The binder in this study, a nanobody, covers a patch of loops and helix on a HIT-type domain-containing protein from Thermoproteaceae. The patch mixes small nonpolar side chains with aromatic and charged ones.

Target sequence: MVKCYVCGFEEAEYKCPRCGRWVCRHDWAGRHCAACEATLCRICGERFSISTCAKCGRPVCEKCSVRRGLIRICKFCLESSVY

Starting nanobody: EVQLLESGGGEVQPGGSLRLSCAASGFTFGLGQVSWYRQAPGKQREWVSTIFVGGTTTYAESVKGRFTISRDNAKNTLYLQMSSLRAEDTAVYYCAARDFSRLLLLLGGGRPSEYWGQGTLVTVKP

Residues are numbered sequentially along each chain, not by an antibody scheme. Of the nanobody's three binding loops, CDR1 reaches target Asp27, CDR2 lies across target Asp27 to Ala29 and the helical Ala34 and Ala38, and CDR3 spans the helix, Asp27 and the target loop around Val6. All structures and binding changes here are computed predictions, not measurements. Each step makes one mutation in the running best, initially the starting nanobody.

## Step 1: F52L

Binder Phe52, in CDR2, rests against target Asp27, Trp28, Ala29 and Ala34. Can leucine take its place?

F52L is computed to be unfavorable and is dropped. The binder can no longer be placed reliably, so its new contacts are unknown. Leucine is also hydrophobic but probably lacks the ring's breadth.

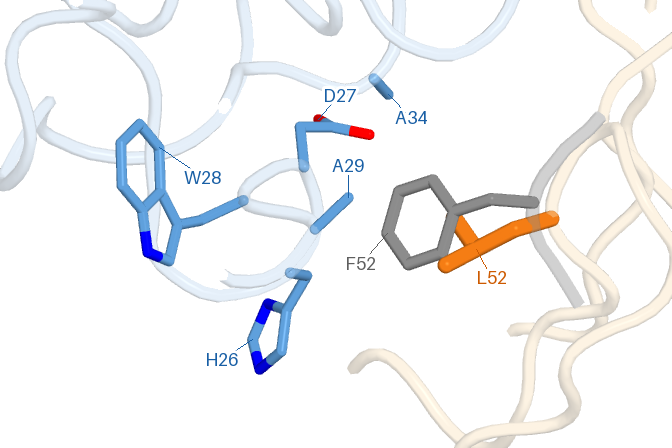
F52L, with the old side chain in gray, the new one in orange, and target His26, Asp27, Trp28, Ala29 and Ala34 in blue. These views use one predicted model apiece and draw its polar contacts as dashes; the text counts only contacts that most of the models share.

## Step 2: F52T

What happens when F52T offers those same four target residues a small, polar threonine?

The computed effect is unfavorable, and Phe52 stays. No dependable binding arrangement emerges, perhaps because threonine is too short to span the surface the ring covers.

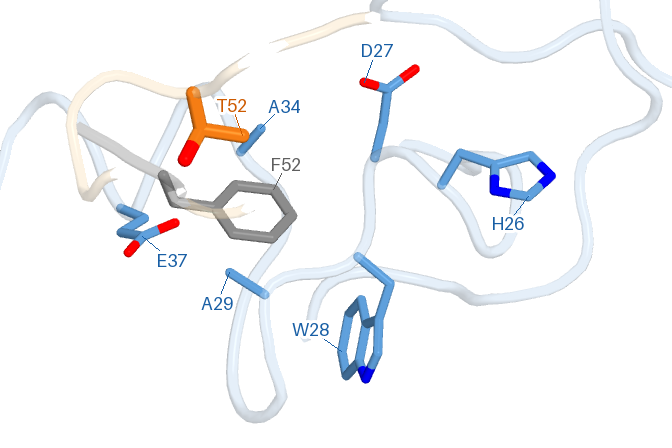
F52T beside target His26 to Ala29, Ala34 and Glu37.

## Step 3: G110S

Binder Gly110, in CDR3, only grazes target Tyr5. Does adding a side chain with G110S matter?

The mutation is computed to be neutral and is not kept. Ser110 finds no lasting partner. Elsewhere, binder Thr56 gains a hydrogen bond to target Glu37 while binder Leu106 leaves target Thr39, changes that may cancel.

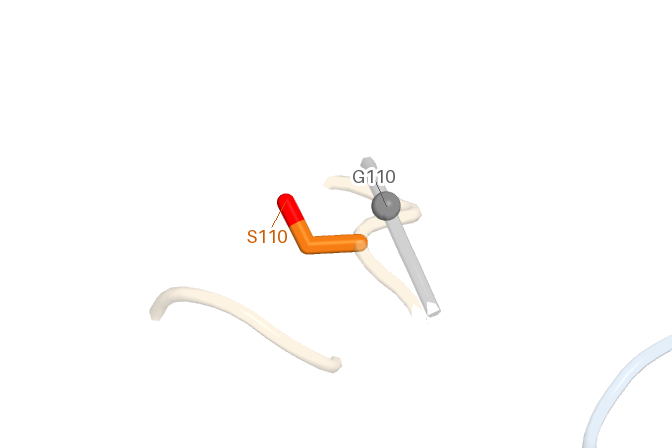
G110S, with no target residue near enough to draw.

## Step 4: Q33I

Binder Gln33, in CDR1, hydrogen-bonds to target Asp27. How does a nonpolar isoleucine fare there?

Q33I comes out unfavorable in the computation and is discarded. The modelled complex is too uncertain to read, but isoleucine's side chain cannot donate a hydrogen bond, which likely deprives the target carboxylate of a partner.

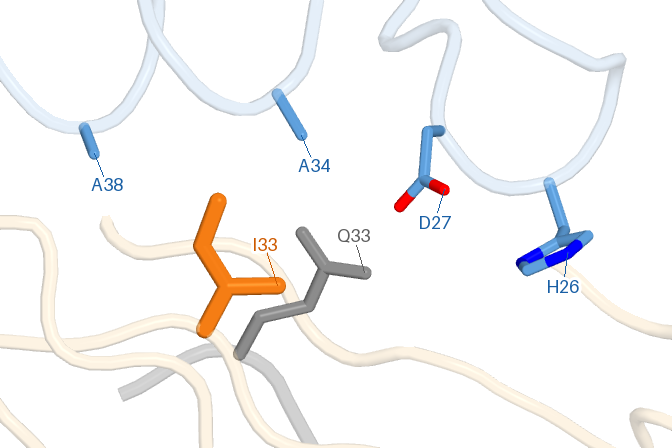
Q33I with target His26, Asp27, Ala34 and Ala38.

## Step 5: G108L

Binder Gly108, in CDR3, brushes target Tyr5 and Arg21. What does the extra bulk of G108L do?

Computed binding is essentially unchanged, so glycine stays. Leu108 makes no consistent contact, which may explain the indifference. Binder Leu106 gains a backbone hydrogen bond to target Tyr5 but loses target Thr39, and binder Arg111 meets target Cys7.

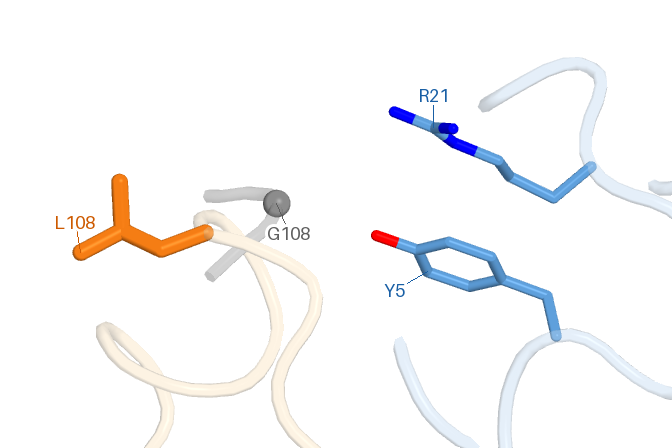
G108L near target Tyr5 and Arg21.

## Step 6: F52R

The target residues under binder Phe52 include the acidic Asp27. Does a positively charged arginine suit the site?

F52R is computed to be unfavorable and is set aside. With no trustworthy placement of the binder, there is no evidence of a salt bridge. Charge seems a poor substitute for the ring's packing.

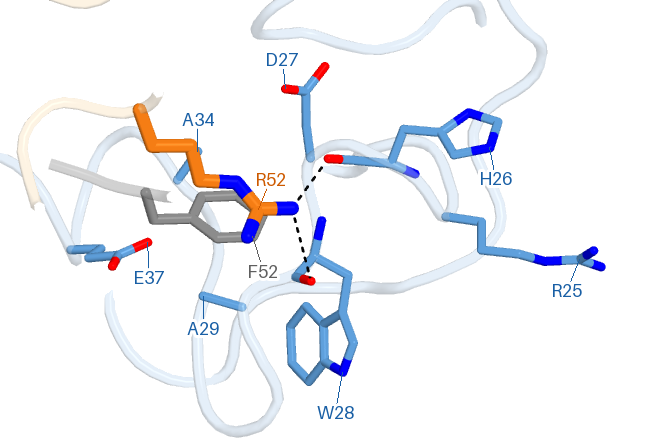
F52R among target Arg25 to Ala29, Ala34 and Glu37.

## Step 7: G54A

Binder Gly54, in CDR2, makes only glancing contact with target Glu37. What follows when G54A adds a methyl group?

The mutation is computed to be strongly favorable, and this design becomes the running best. Ala54 nestles against target Glu37 and Arg42. Binder residues 53 through 56 each gain a backbone hydrogen bond to Glu37, though binder Leu106 loses target Thr39. Alanine is less flexible than glycine, so it plausibly both adds packing and steadies the loop in a shape that cradles the glutamate.

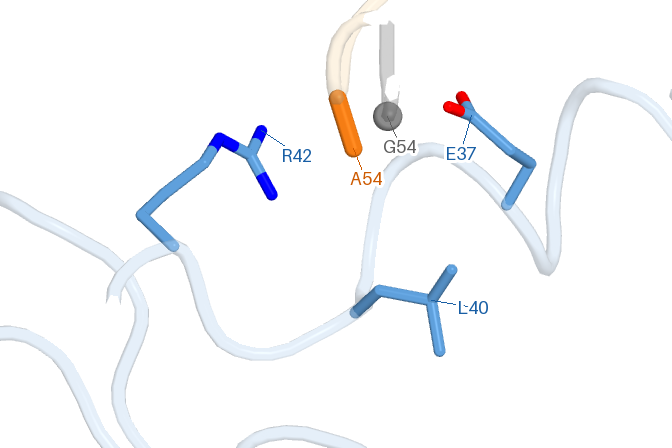
G54A with target Glu37, Leu40 and Arg42.

## Step 8: F52R alongside Ala54

Binder Phe52 now touches target Glu37 as well as its earlier partners. How does F52R fare in this setting?

Here it is computed to be strongly unfavorable, and Phe52 remains. Arg52 hydrogen-bonds to the backbone of target His26 and touches target Ala29. The binder shifts, gaining contacts with target Val6 and Phe9, but its Val53 and Ala54 lose their backbone bonds to target Glu37. The ring apparently helps hold CDR2 in position.

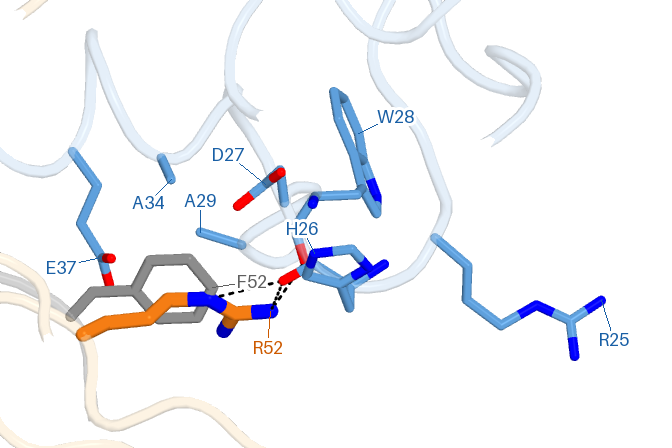
F52R shown with target Arg25 to Ala29, Ala34 and Glu37.

## Step 9: V34M

Binder Val34, in CDR1, has no persistent contact with the target. Does V34M make a difference?

The computed result is favorable, and Met34 joins Ala54 in the running best. Methionine makes no stable target contact either. Binder Leu104 now meets target Ala38, while binder Leu106 loses a backbone hydrogen bond to target Tyr5. An indirect adjustment of CDR3 is possible, but the contacts do not clearly explain the gain.

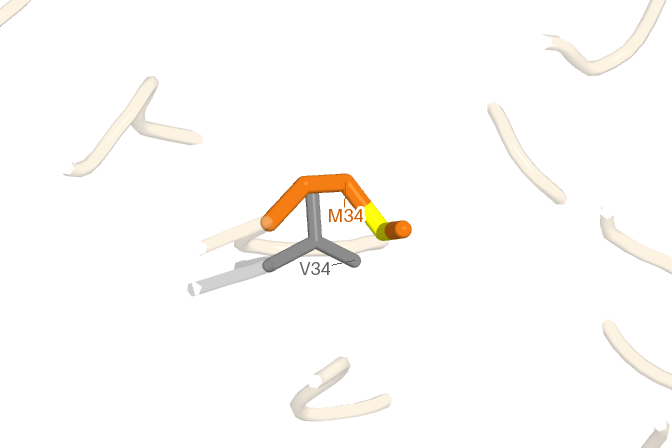
V34M, with no target residue within drawing range.

## Step 10: V53W

Binder Val53 sits against target Ala38 and makes a backbone hydrogen bond to target Glu37. What does a much larger tryptophan do here?

V53W is computed to be highly unfavorable and is dropped. Trp53 reaches target Leu40, Cys41, Arg42 and Gly45 and bonds to the backbone of Glu37. However, the binder moves: its Ala54 loses its hold on Glu37, and its Phe52 leaves target Asp27. The bulky ring probably makes its contacts at the expense of better ones.

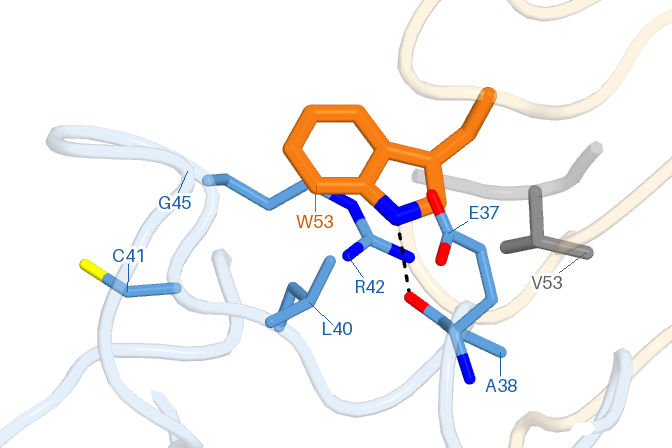
V53W with target Glu37, Ala38, Leu40 to Arg42 and Gly45.

## Step 11: L103K

Binder Leu103, in CDR3, just skims target Tyr5 and Ala35. Can the position carry a charge, as in L103K?

The effect is computed to be strongly unfavorable, so leucine stays. Lys103 has no regular target partner, binder Leu104 gains contact with target Ala35, and binder Arg111 loses target Cys7. These small changes do not account for so large a penalty.

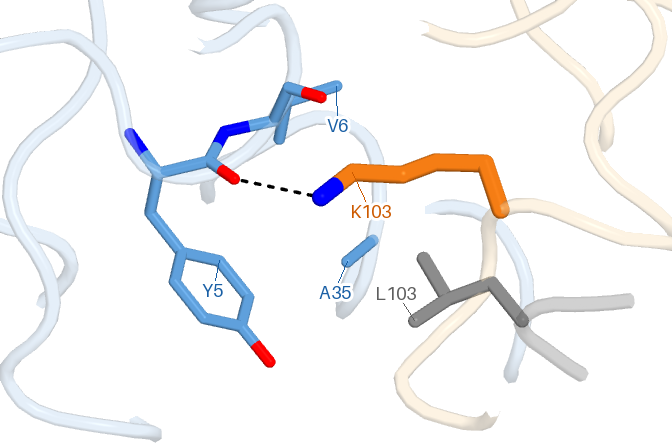
L103K near target Tyr5, Val6 and Ala35.

## Step 12: R98L

Binder Arg98, in CDR3, forms a salt bridge with target Asp27. What if R98L puts a hydrophobic side chain there?

Computation finds this highly unfavorable, and it is not carried forward. No reliable bound structure results. The likely cause is the loss of the charge that pairs with the aspartate.

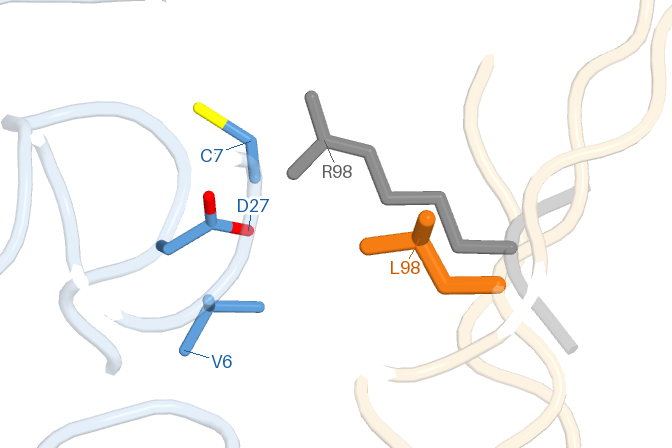
R98L with target Val6, Cys7 and Asp27.

## Step 13: Q33K

Binder Gln33 still hydrogen-bonds to target Asp27. How does a charged donor, lysine, compare?

Q33K is computed to be about neutral, and glutamine is retained. Lys33 forms a salt bridge with Asp27 and a hydrogen bond to the backbone of target His26. The cost of stripping water from lysine may offset these bonds, especially as binder Arg98 already pairs with that aspartate.

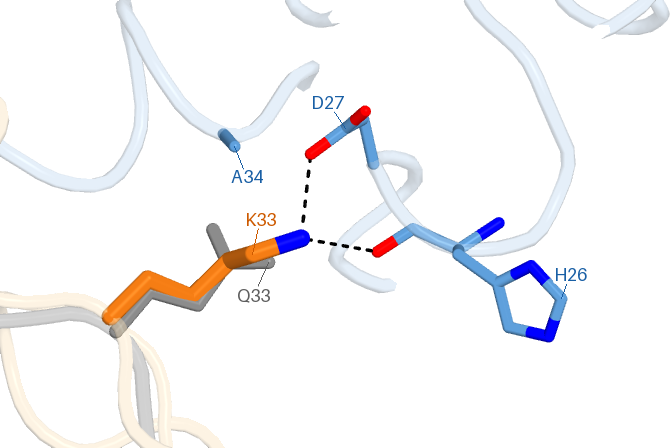
Q33K beside target His26, Asp27 and Ala34.

## Step 14: V53A

What happens when V53A trims the binder valine that meets target Glu37 and Ala38?

The mutation is computed to be unfavorable and is discarded. Ala53 still touches Ala38, as binder Phe100 now does, but loses the backbone bond to Glu37. Binder Ala54 also parts from target Glu37 and Arg42. Valine's branched side chain may help maintain the loop's shape.

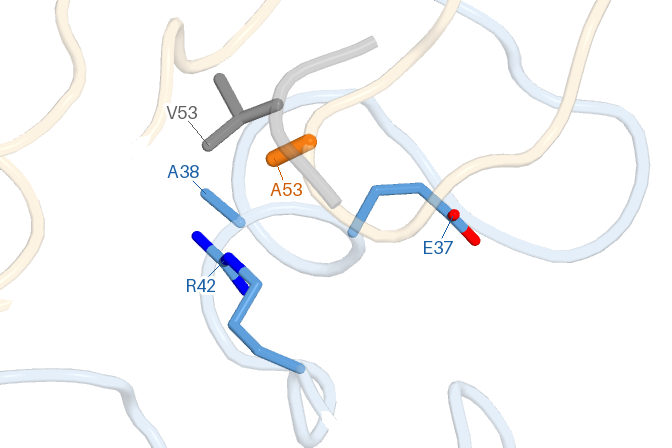
V53A with target Glu37, Ala38 and Arg42.

## Step 15: R98N

Can a polar, uncharged asparagine stand in for binder Arg98 and its salt bridge to target Asp27?

R98N is computed to be strongly unfavorable, so arginine stays. Asn98 scarcely reaches target Val6 and Asp27. Binder Phe100 gains target Ala38, but binder Val53 and Ala54 lose their backbone bonds to target Glu37. Together with R98L, this suggests that the site needs length and positive charge.

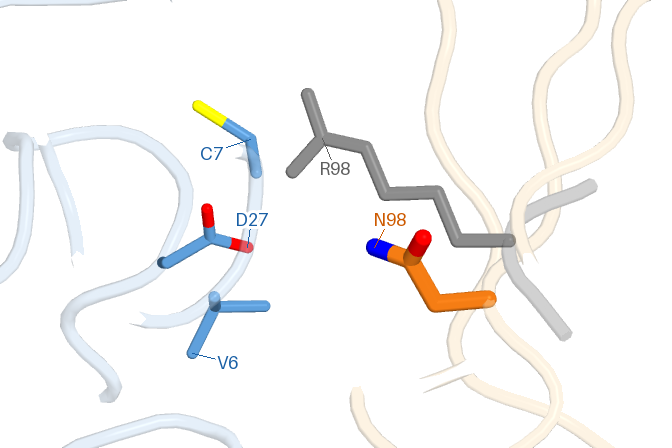
R98N near target Val6, Cys7 and Asp27.

## Step 16: V53I

Binder Val53 contacts target Glu37 and Ala38. What does one more carbon, in V53I, change?

Computed binding stays about level, and valine is kept. Ile53 preserves both contacts, although binder Phe100 loses target Ala35. Isoleucine branches next to the backbone as valine does, so it probably supports the same loop shape.

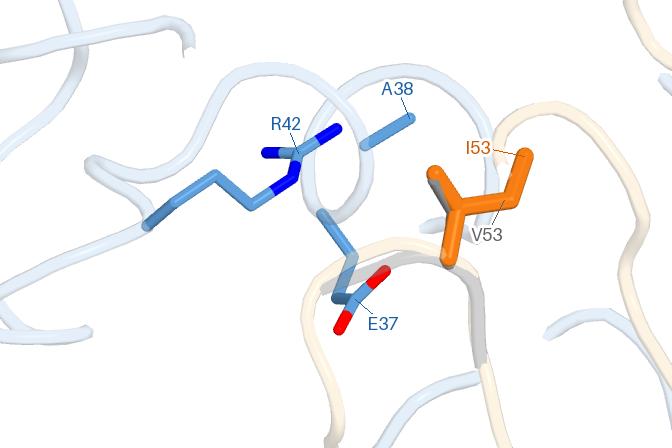
V53I beside target Glu37, Ala38 and Arg42.

## The resulting design

The best design overall carries G54A and V34M. It is computed to be far more favorable than the start, with moderate confidence in its predicted interface.

Final sequence: EVQLLESGGGEVQPGGSLRLSCAASGFTFGLGQMSWYRQAPGKQREWVSTIFVAGTTTYAESVKGRFTISRDNAKNTLYLQMSSLRAEDTAVYYCAARDFSRLLLLLGGGRPSEYWGQGTLVTVKP

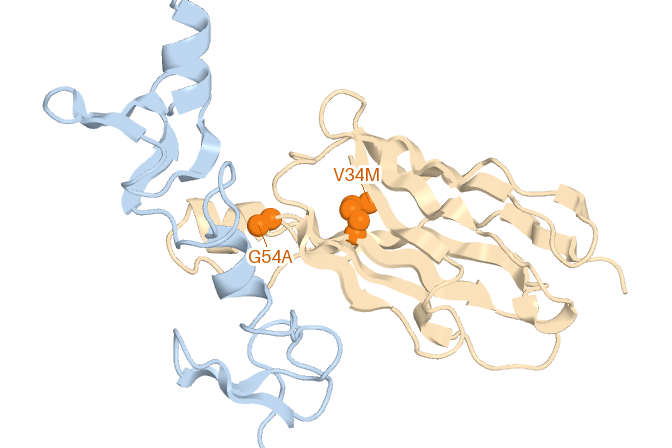
The final complex, with the target in pale blue, the binder in pale orange and the G54A and V34M side chains as orange spheres.

## What this target wants

The predictions favor a binder that engages two acidic target residues. Asp27 takes a salt bridge from binder Arg98 and a hydrogen-bond donor at binder position 33, either glutamine or lysine. Glu37 takes backbone hydrogen bonds from binder residues 53 to 56. That loop does best with aromatic phenylalanine at 52, mid-sized, branched valine or isoleucine at 53, and alanine rather than glycine at 54.

Binder Phe100, Leu104 and Pro112 cover the target's small nonpolar residues, though they are not varied here. The predictions also prefer methionine at binder position 34 and leucine at 103, for unclear reasons.

They argue against replacing the binder's Phe52 or Arg98, and against isoleucine at 33, lysine at 103, or a much larger or smaller residue at 53. New contacts appear to be a poor trade when they loosen CDR2's modelled hold on target Glu37.